The target is the META domain-containing protein from Aquimarina sp. RZ0, and the binder is a nanobody, a single antibody domain that reaches its target mainly through three loops, CDR1, CDR2 and CDR3.

Target sequence: MKHLFLLFIAIVLFNNCNSTKAANSKNDEGSTQSEPEGTYLVTTLYGADVSELKVTMTFDNKNKTVSGYSGCNTYSCSYEQLEGGSVTFGIPNASKRMCLENTKVEKTFFKALSNSKKNSAKELGYIFKNTDDEPILDTKKIQ

Starting binder sequence: QVQLQESGGGLVQAGGSLRLSCAASGNIDDTYFMGWYRQAPGKEREFVAAILLGSIISYADSVKGRFTISRDNAKNTVYLQMNSLKPEDTAVYYCASDFLEYWGQGTQVTVSS

Predicted starting complex, target first:
Amino acid sequence: MKHLFLLFIAIVLFNNCNSTKAANSKNDEGSTQSEPEGTYLVTTLYGADVSELKVTMTFDNKNKTVSGYSGCNTYSCSYEQLEGGSVTFGIPNASKRMCLENTKVEKTFFKALSNSKKNSAKELGYIFKNTDDEPILDTKKIQ
Amino acid sequence: QVQLQESGGGLVQAGGSLRLSCAASGNIDDTYFMGWYRQAPGKEREFVAAILLGSIISYADSVKGRFTISRDNAKNTVYLQMNSLKPEDTAVYYCASDFLEYWGQGTQVTVSS
Repeated sequence: MKHLFLLFIAIVLFNNCNSTKAANSKNDEGSTQSEPEGTYLVTTLYGADVSELKVTMTFDNKNKTVSGYSGCNTYSCSYEQLEGGSVTFGIPNASKRMCLENTKVEKTFFKALSNSKKNSAKELGYIFKNTDDEPILDTKKIQ
Repeated sequence: QVQLQESGGGLVQAGGSLRLSCAASGNIDDTYFMGWYRQAPGKEREFVAAILLGSIISYADSVKGRFTISRDNAKNTVYLQMNSLKPEDTAVYYCASDFLEYWGQGTQVTVSS
């Protein structure tokens, strides 16, 4: 009967690091799922800063299209966003320029579109993630 | 079809240095992306550094000036030189390739104060 008092102290100490703050941090930062509208600079692809490549995305919510500069060509594709933030980008149509130096940029950007399955708002733009919640593509609104 | 093997983790005092290696093997056609991510206990995995398109090097703000990523193309190996290590750098470090399709099993880095 005297050993029951020691268990109370141990439980309290280990439970002070509860996950309530972590759960709020995860849900609050990325839970609002608005649709993008307007023009965005692609700032990162797969974690790498690509702002200098001037890749852009212009979202048109009425026509459910995204268009812009792919690093080589102008492009357009369809997109859909469902409730909960799920997205799908269609196969891009691009102009037929051949770019000696930037062909890999366009391929990388189109691969990023195909791998993007979720969006989340952030302070200055949107972040797109795969189904495992890994960031694929970050944007910043440039109007 | 791609296998990634990290090495070089360990225990180090604050201010010290470590060099991580990630050797890629298998059917490796992805010259476009190799990168490092890390995950501390109870936190989401976060970006550390990457080489994209064979030449675009980027770092997370928290590691700029302290960490250097490099690649030996002949060995299909990427390195992360970590200098001026801080306790907040403590994490499991993961290598990733092929647009995040392939991940290594991770290597533990522990920085003691």

Residues are numbered sequentially along each chain as shown. Every structure here, and every verdict on binding, is computed; nothing has been measured.

Take the starting binder as the parent sequence. What happens if F33 in CDR1 becomes serine, the change F33S? The modelled interface deteriorates, so the parent sequence stays as it is. In the parent, the ring of F33 rests against target Y46. With S33 the prediction no longer settles on a dependable placement of the binder, so there are no new contacts to read. A likely reason is that serine is too small and too polar to replace an aromatic ring beside a tyrosine.

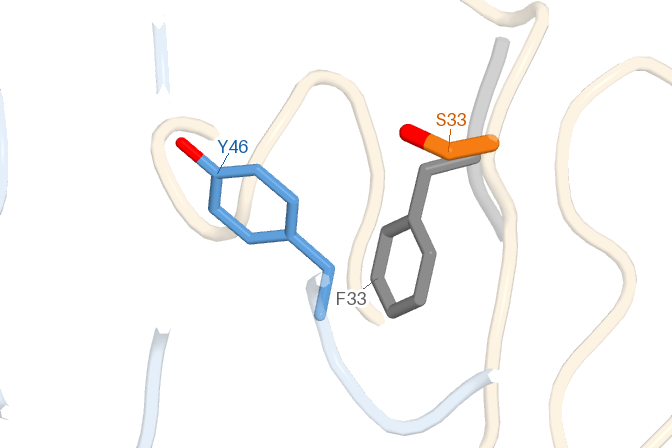
F33S in close-up, with the old side chain in gray, the new one in orange and target Y46 in blue. Only one of the repeated predictions is pictured each time, with dashes for its possible hydrogen bonds; a bond that most other predictions lack is treated as absent in the text.

Now make two changes together in the same parent sequence: Y32D in CDR1 and L53F in CDR2. Does the pair help or hurt? It is predicted to be helpful, and both changes are carried forward. Binder Y32 touches target K104 and hydrogen-bonds with target K107; D32 instead forms a salt bridge with K104. Binder L53 lies against target K104 and V105, while F53 also reaches target L53 and T108. Nearby, binder F47 gains contact with target A48. A negative charge facing lysines and a larger greasy side chain both plausibly suit this surface, but the step cannot say which change matters more.

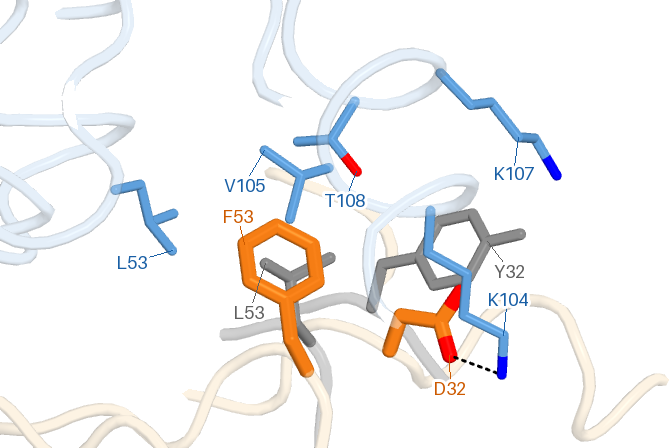
Y32D and L53F, old side chains gray and new ones orange, with target L53, K104, V105, K107 and T108 in blue.

With F53 now in the parent sequence, suppose it returns to leucine while a neighbor in CDR2 gains a methyl group: F53L with S58T. How does the pair fare? Predicted affinity falls sharply, and neither change is kept. In the parent, F53 covers target L53, K104, V105 and T108, and S58 touches target A48 and D49, its side chain hydrogen-bonding to the backbone of D49. The double variant has no dependable placement, so none of these contacts can be traced. Losing the broad phenylalanine may contribute, but S58T could be equally responsible.

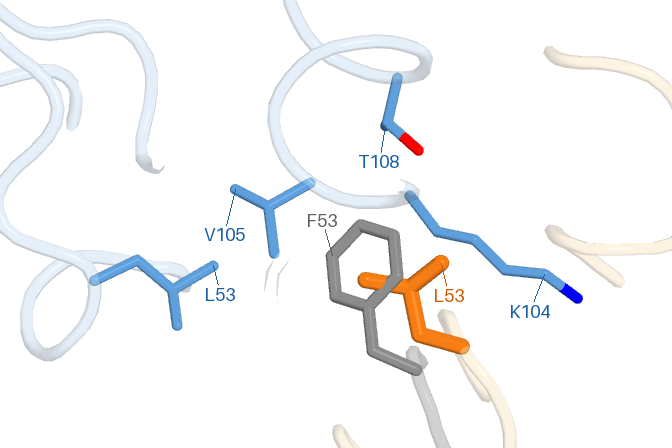
F53L in close-up, gray before and orange after, with target L53, K104, V105 and T108 in blue.

Return to position 33, where F33 still sits against target Y46. What if it becomes aspartate, F33D? The change is predicted to be severely damaging, and the parent sequence is unchanged. The contact with Y46 disappears along with any reliable placement of the binder. The inference is simple: aspartate swaps a greasy aromatic surface for a small charged group, which has little to offer at a spot where the parent relies on a ring.

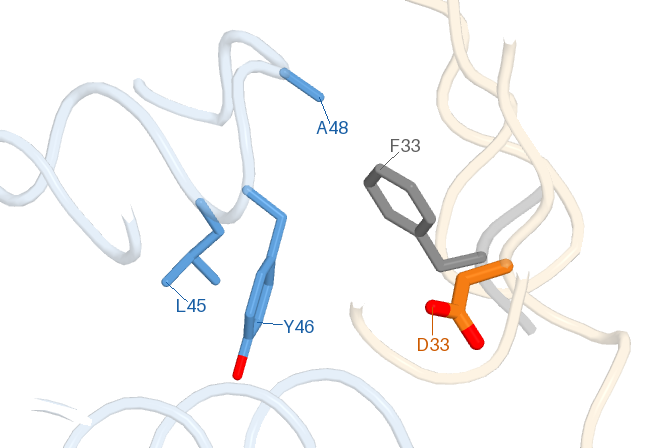
F33D, with the old side chain gray, the new one orange and target L45, Y46 and A48 blue.

Could a different ring serve at 33 if CDR3 changes too? Try F33H together with F99D. The modelled interface deteriorates badly, and the parent sequence stands. Before the changes, F33 and F99 both lean on target Y46, and F99 also touches target T108. Afterward the binder has no dependable position. Histidine is aromatic but more polar than phenylalanine, and aspartate is charged and smaller, so greasy surface is lost at both places. Which loss counts for more remains open.

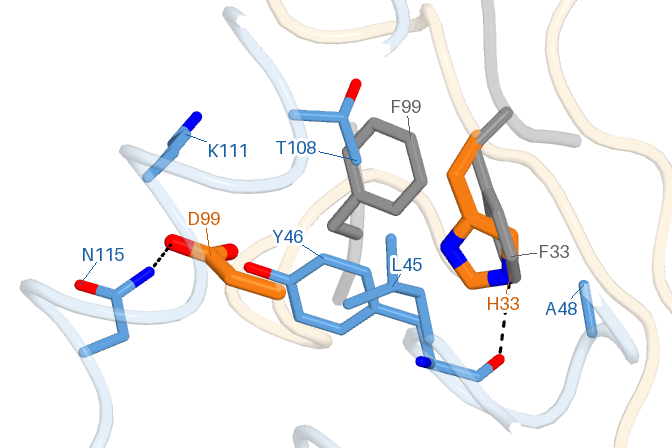
F33H and F99D, old side chains gray and new ones orange, with target L45, Y46, A48, T108, K111 and N115 in blue.

The next step pairs two conservative changes: D29N in CDR1, which removes a charge, and I56L in CDR2, which only rearranges a greasy side chain. Do such small changes matter? Together they are predicted to be advantageous, and both join the parent sequence. Yet residue 29 has no steady target contact before or after, and the contact of I56 with target L53 becomes marginal with L56. Elsewhere, binder W103 gains contact with target E134, while S58 loses target D49 and the salt bridge between binder E101 and target K111 is gone. These mixed shifts do not explain the gain, and neither change can claim it alone.

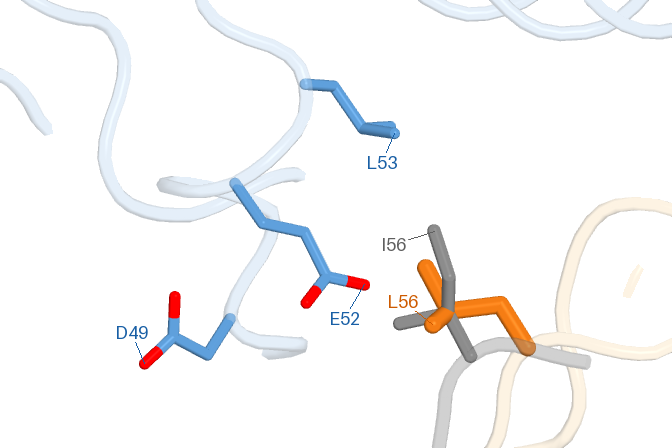
I56L in close-up, the old side chain gray and the new one orange, with target D49, E52 and L53 in blue.

What if S58, the small polar residue in CDR2, becomes leucine, S58L? The modelled interface improves, and L58 enters the parent sequence. S58 touches target A48 and its side chain hydrogen-bonds to the backbone of target D49. L58 gives up that bond but keeps A48, and the whole binder shifts. Binder L52 moves from target A48 to T108; F53 leaves target L53 and V105 but gains K107; S55 forms a hydrogen bond with target K104. A larger greasy side chain probably suits the area around A48 better, although the shift means the benefit may be spread across CDR2.

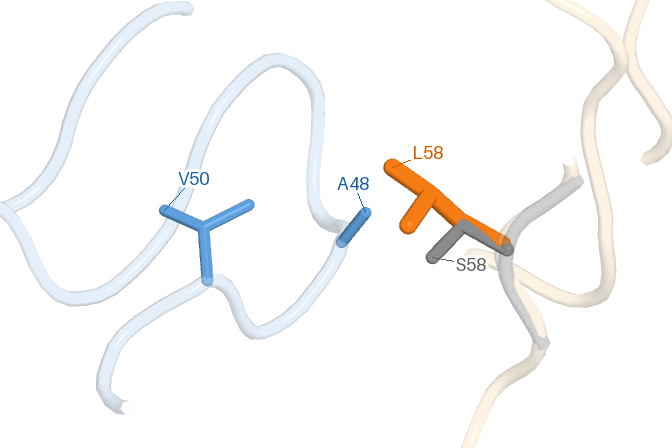
S58L, with the old binder laid onto the new pose, the old side chain gray, the new one orange and target A48 and V50 blue.

If leucine works at 58, does something still larger, and aromatic, work too? The change is L58W. Predicted affinity rises again, and W58 is carried forward. Where L58 touches only target A48, W58 spans target L45, A48, V50 and T108, with another shift in the pose. The natural inference is that tryptophan's wide ring system covers more of this largely greasy patch than leucine can.

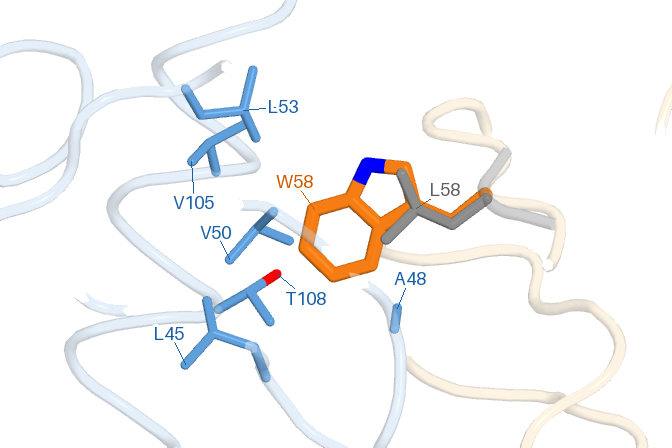
L58W, gray before and orange after, with target L45, A48, V50, L53, V105 and T108 in blue.

Return to position 53 in this new setting, where F53 lies over target K104, K107 and T108. Can serine, F53S, do the job by hydrogen bonding instead? It is predicted to be very harmful, so F53 stays. S53 does hydrogen-bond with target K104 and touch it, but its contacts with K107 and T108 vanish. The pose shifts: D32 gains a salt bridge with target K104, L52 trades T108 for K104, and F99 gains T108, while S55 and L56 let go of K104. The new polar contacts evidently do not make up for the lost phenylalanine, probably because serine covers so little surface.

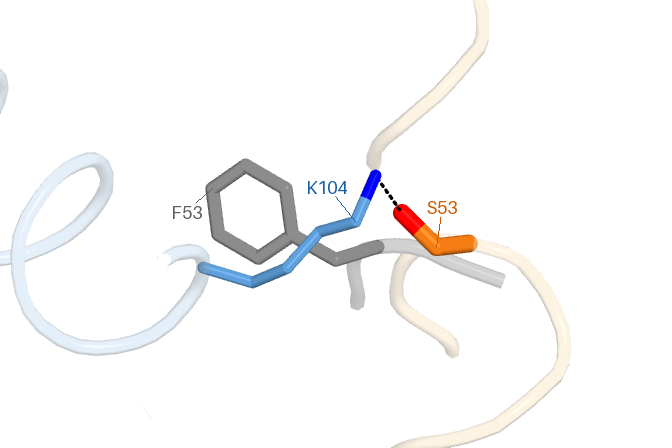
F53S, with the old binder laid onto the new pose, the old side chain gray, the new one orange and target K104 blue.

Suppose the bulk within CDR2 is redistributed, with tryptophan placed at 56 and a smaller ring at 58: L56W with W58F. Is the exchange even? No: the pair is predicted to be strongly damaging, and the parent sequence is kept. W56 holds target K104 and V105 as L56 did and adds target L53. F58 keeps A48 and V50 but loses L45 and T108, and F53 also loses T108 as the pose shifts. Phenylalanine's smaller ring may leave part of the patch uncovered, but a poor fit for W56 is just as possible.

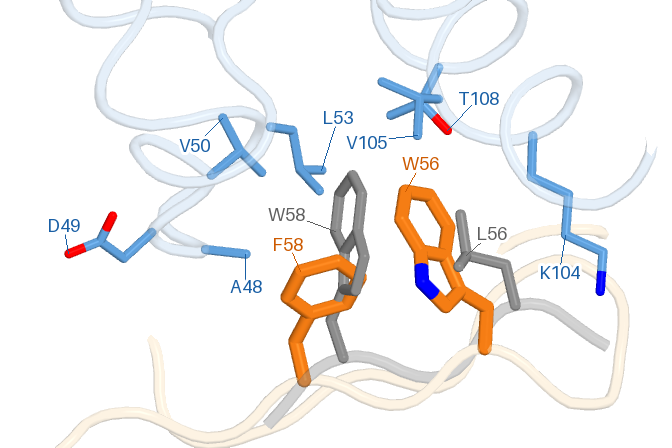
L56W and W58F, old side chains gray and new ones orange, with target A48, D49, V50, L53, K104, V105 and T108 in blue.

Next come a hydroxyl added to the ring at 53, F53Y, and a positive charge in CDR3, L100R. What do they do together? Predicted affinity falls steeply, and neither is adopted. In the parent, F53 covers target K104, K107 and T108, and L100 touches target Y46 and E134. With Y53 and R100 the model finds no dependable placement. Arginine could in principle attract the negative E134, so charge alone does not account for the result, and the step cannot say which change is at fault.

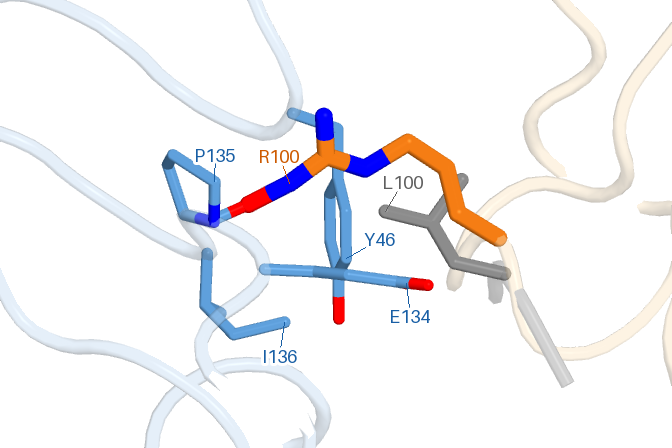
L100R in close-up, the old side chain gray and the new one orange, with target Y46, E134, P135 and I136 in blue.

Threonine is a little larger than serine and carries a methyl group. Is that enough at 53, as F53T? The change is predicted to be highly damaging, and F53 remains. T53 keeps target K104 but loses K107 and T108. The pose shifts again: D32 forms a salt bridge with target K107, L52 exchanges T108 for K104, S55 switches its hydrogen bond from K104 to target E101, and L56 loses K104. As with serine, the likely trouble is a short side chain that cannot cover what phenylalanine covers.

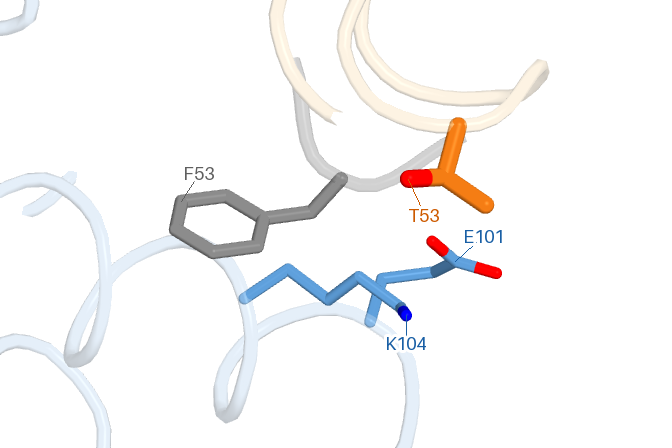
F53T, with the old binder laid onto the new pose, the old side chain gray, the new one orange and target E101 and K104 blue.

In CDR3, what if the side chain of F99 is removed altogether, F99G? The modelled interface deteriorates, and the parent sequence holds. F99 rests on target Y46 and K111; G99 has only a hydrogen bond from its own backbone to target N130. The binder shifts, with D98 gaining a salt bridge to target K111 and L100 reaching target I136. Binder D61 moves away from the like-charged target D49, but W103 loses its hydrogen bond with target E134. Losing the ring's greasy surface probably outweighs these gains.

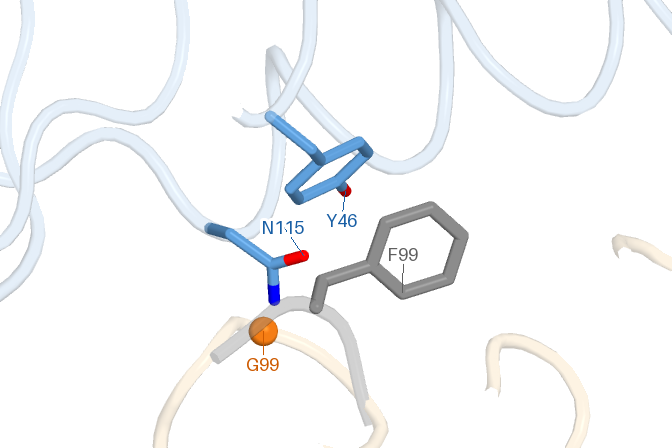
F99G, with the old binder laid onto the new pose, the old side chain gray, the new one orange and target Y46 and N115 blue.

S55 in CDR2 hydrogen-bonds with target K104. Would a long, positively charged side chain, S55R, do better? It is predicted to be very harmful, and S55 is retained. The hydrogen bond disappears, and R55 sits close to K104, positive beside positive. Farther away, L100 loses contact with target E134 and W103 loses its hydrogen bond there. Repulsion between the like charges is the plainest inference.

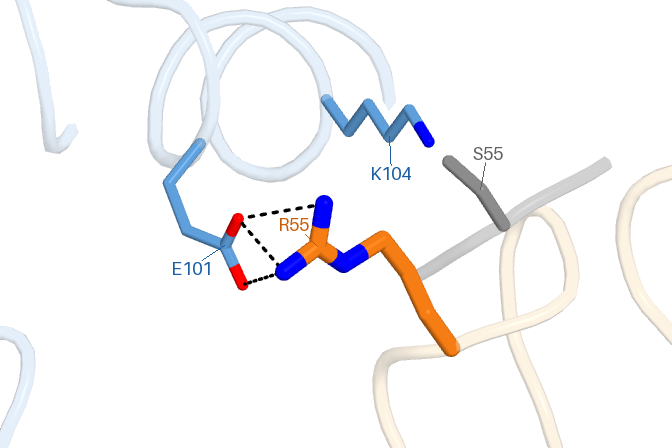
S55R, gray before and orange after, with target E101 and K104 in blue.

Now combine a gentle change in CDR1, F33Y, with a greasy replacement in CDR3, F99L. Can the interface absorb both? Predicted affinity drops severely, and the parent sequence is unchanged. Locally, little seems wrong: Y33 still touches target Y46 and its side chain adds a hydrogen bond to that residue's backbone, while L99 touches Y46, K111 and also T108. The pose shifts, however, and L52 loses T108, L56 loses V105 and L100 loses E134. These scattered losses accompany the decline without fully explaining it, and the two changes cannot be separated.

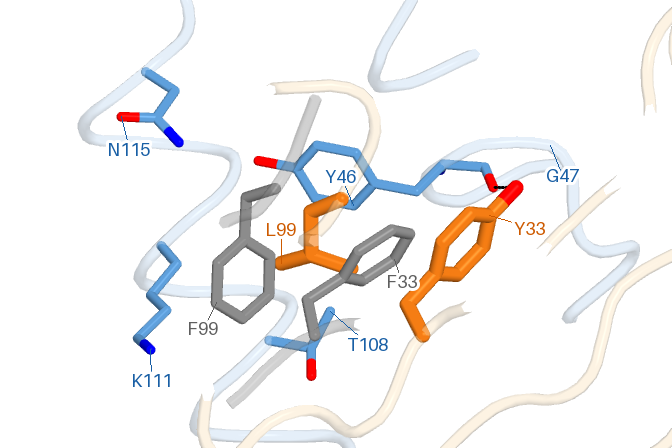
F33Y and F99L, old side chains gray and new ones orange, with target Y46, G47, T108, K111 and N115 in blue.

What about methionine, long, flexible and greasy, in place of the ring at 99: F99M, made alone? It is predicted to be severely damaging, and F99 stays. M99 touches the same target residues as F99, Y46 and K111, so its own contacts do not explain the result. The pose shifts, L100 loses target E134 and W103 loses its hydrogen bond there. Phenylalanine's rigid ring may hold the loop in a way that methionine does not, but that is only a tentative reading.

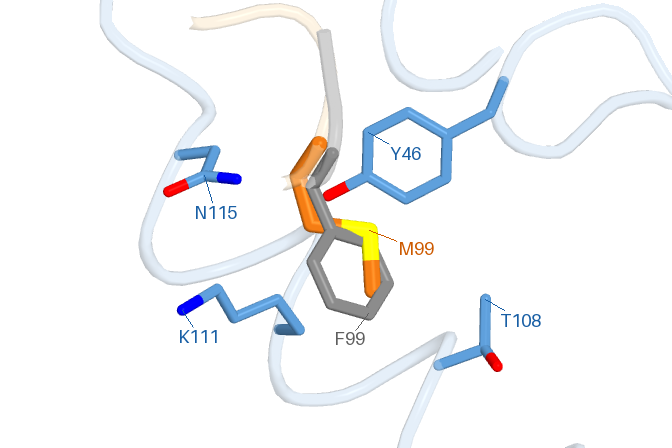
F99M, the old side chain gray and the new one orange, with target Y46, T108, K111 and N115 in blue.

The same replacement can be tried at 53: F53M. Does position 53 need a ring? The change is predicted to be harmless, leaving the modelled interface about as good as before, and without a gain F53 is kept. M53 touches target K104, K107 and T108, just as F53 does. This suggests that a long greasy side chain can suffice here without being aromatic.

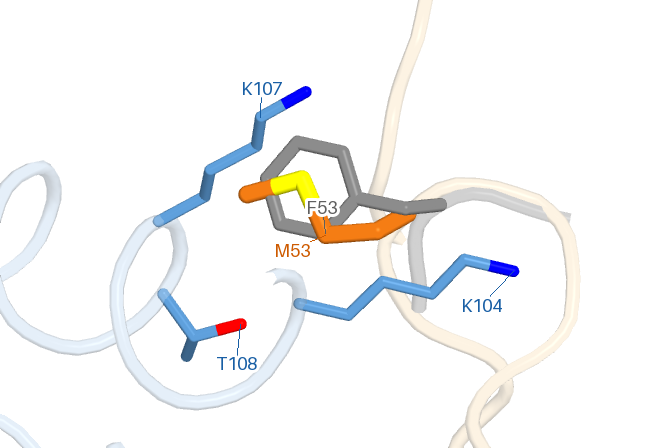
F53M, gray before and orange after, with target K104, K107 and T108 in blue.

The best design is therefore the parent sequence as it stood after L58W. It differs from the starting binder by D29N, Y32D, L53F, I56L and S58W, and its modelled interface is far better than the one at the start.

Final binder sequence: QVQLQESGGGLVQAGGSLRLSCAASGNINDTDFMGWYRQAPGKEREFVAAILFGSLIWYADSVKGRFTISRDNAKNTVYLQMNSLKPEDTAVYYCASDFLEYWGQGTQVTVSS

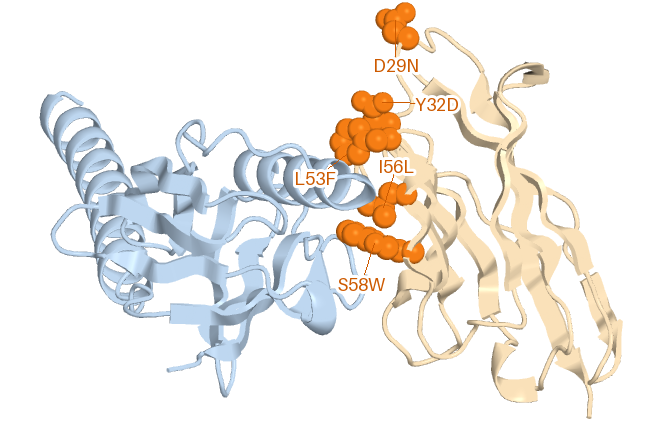
The whole final complex, with the target in pale blue, the binder in pale orange and the side chains that differ from the start as orange spheres.

What, then, does this target want from a binder? The predictions favor greasy, mostly aromatic side chains set around target Y46, A48 and the helix carrying K104, K107 and T108. At 58, large size pays: leucine improves on serine, and tryptophan improves on leucine. At 53, phenylalanine or methionine serves, while serine and threonine are too short; leucine and tyrosine fail only in company with other changes, so they remain uncertain. At 33, phenylalanine against Y46 is the safe choice, since serine and aspartate each fail alone; histidine and tyrosine were tried only in pairs. At 99, phenylalanine is favored over glycine and methionine, even though methionine keeps the same contacts.

Charge needs care. The lysines make added positive charge risky, as S55R shows, and a small residue that can hydrogen-bond with K104 is the better choice at 55. Aspartate at 32 arrives in a helpful pair, but its own share is unknown, and in the final model it has no steady contact. Leucine at 56 and asparagine at 29 also come as a pair, so their separate value is unproven. L100 and W103 meet target E134 at the edge of the site, and contacts there are often lost in the weaker variants, which makes them worth preserving. Above all, the predictions advise against trading broad greasy cover for a small polar group, even one that gains a hydrogen bond.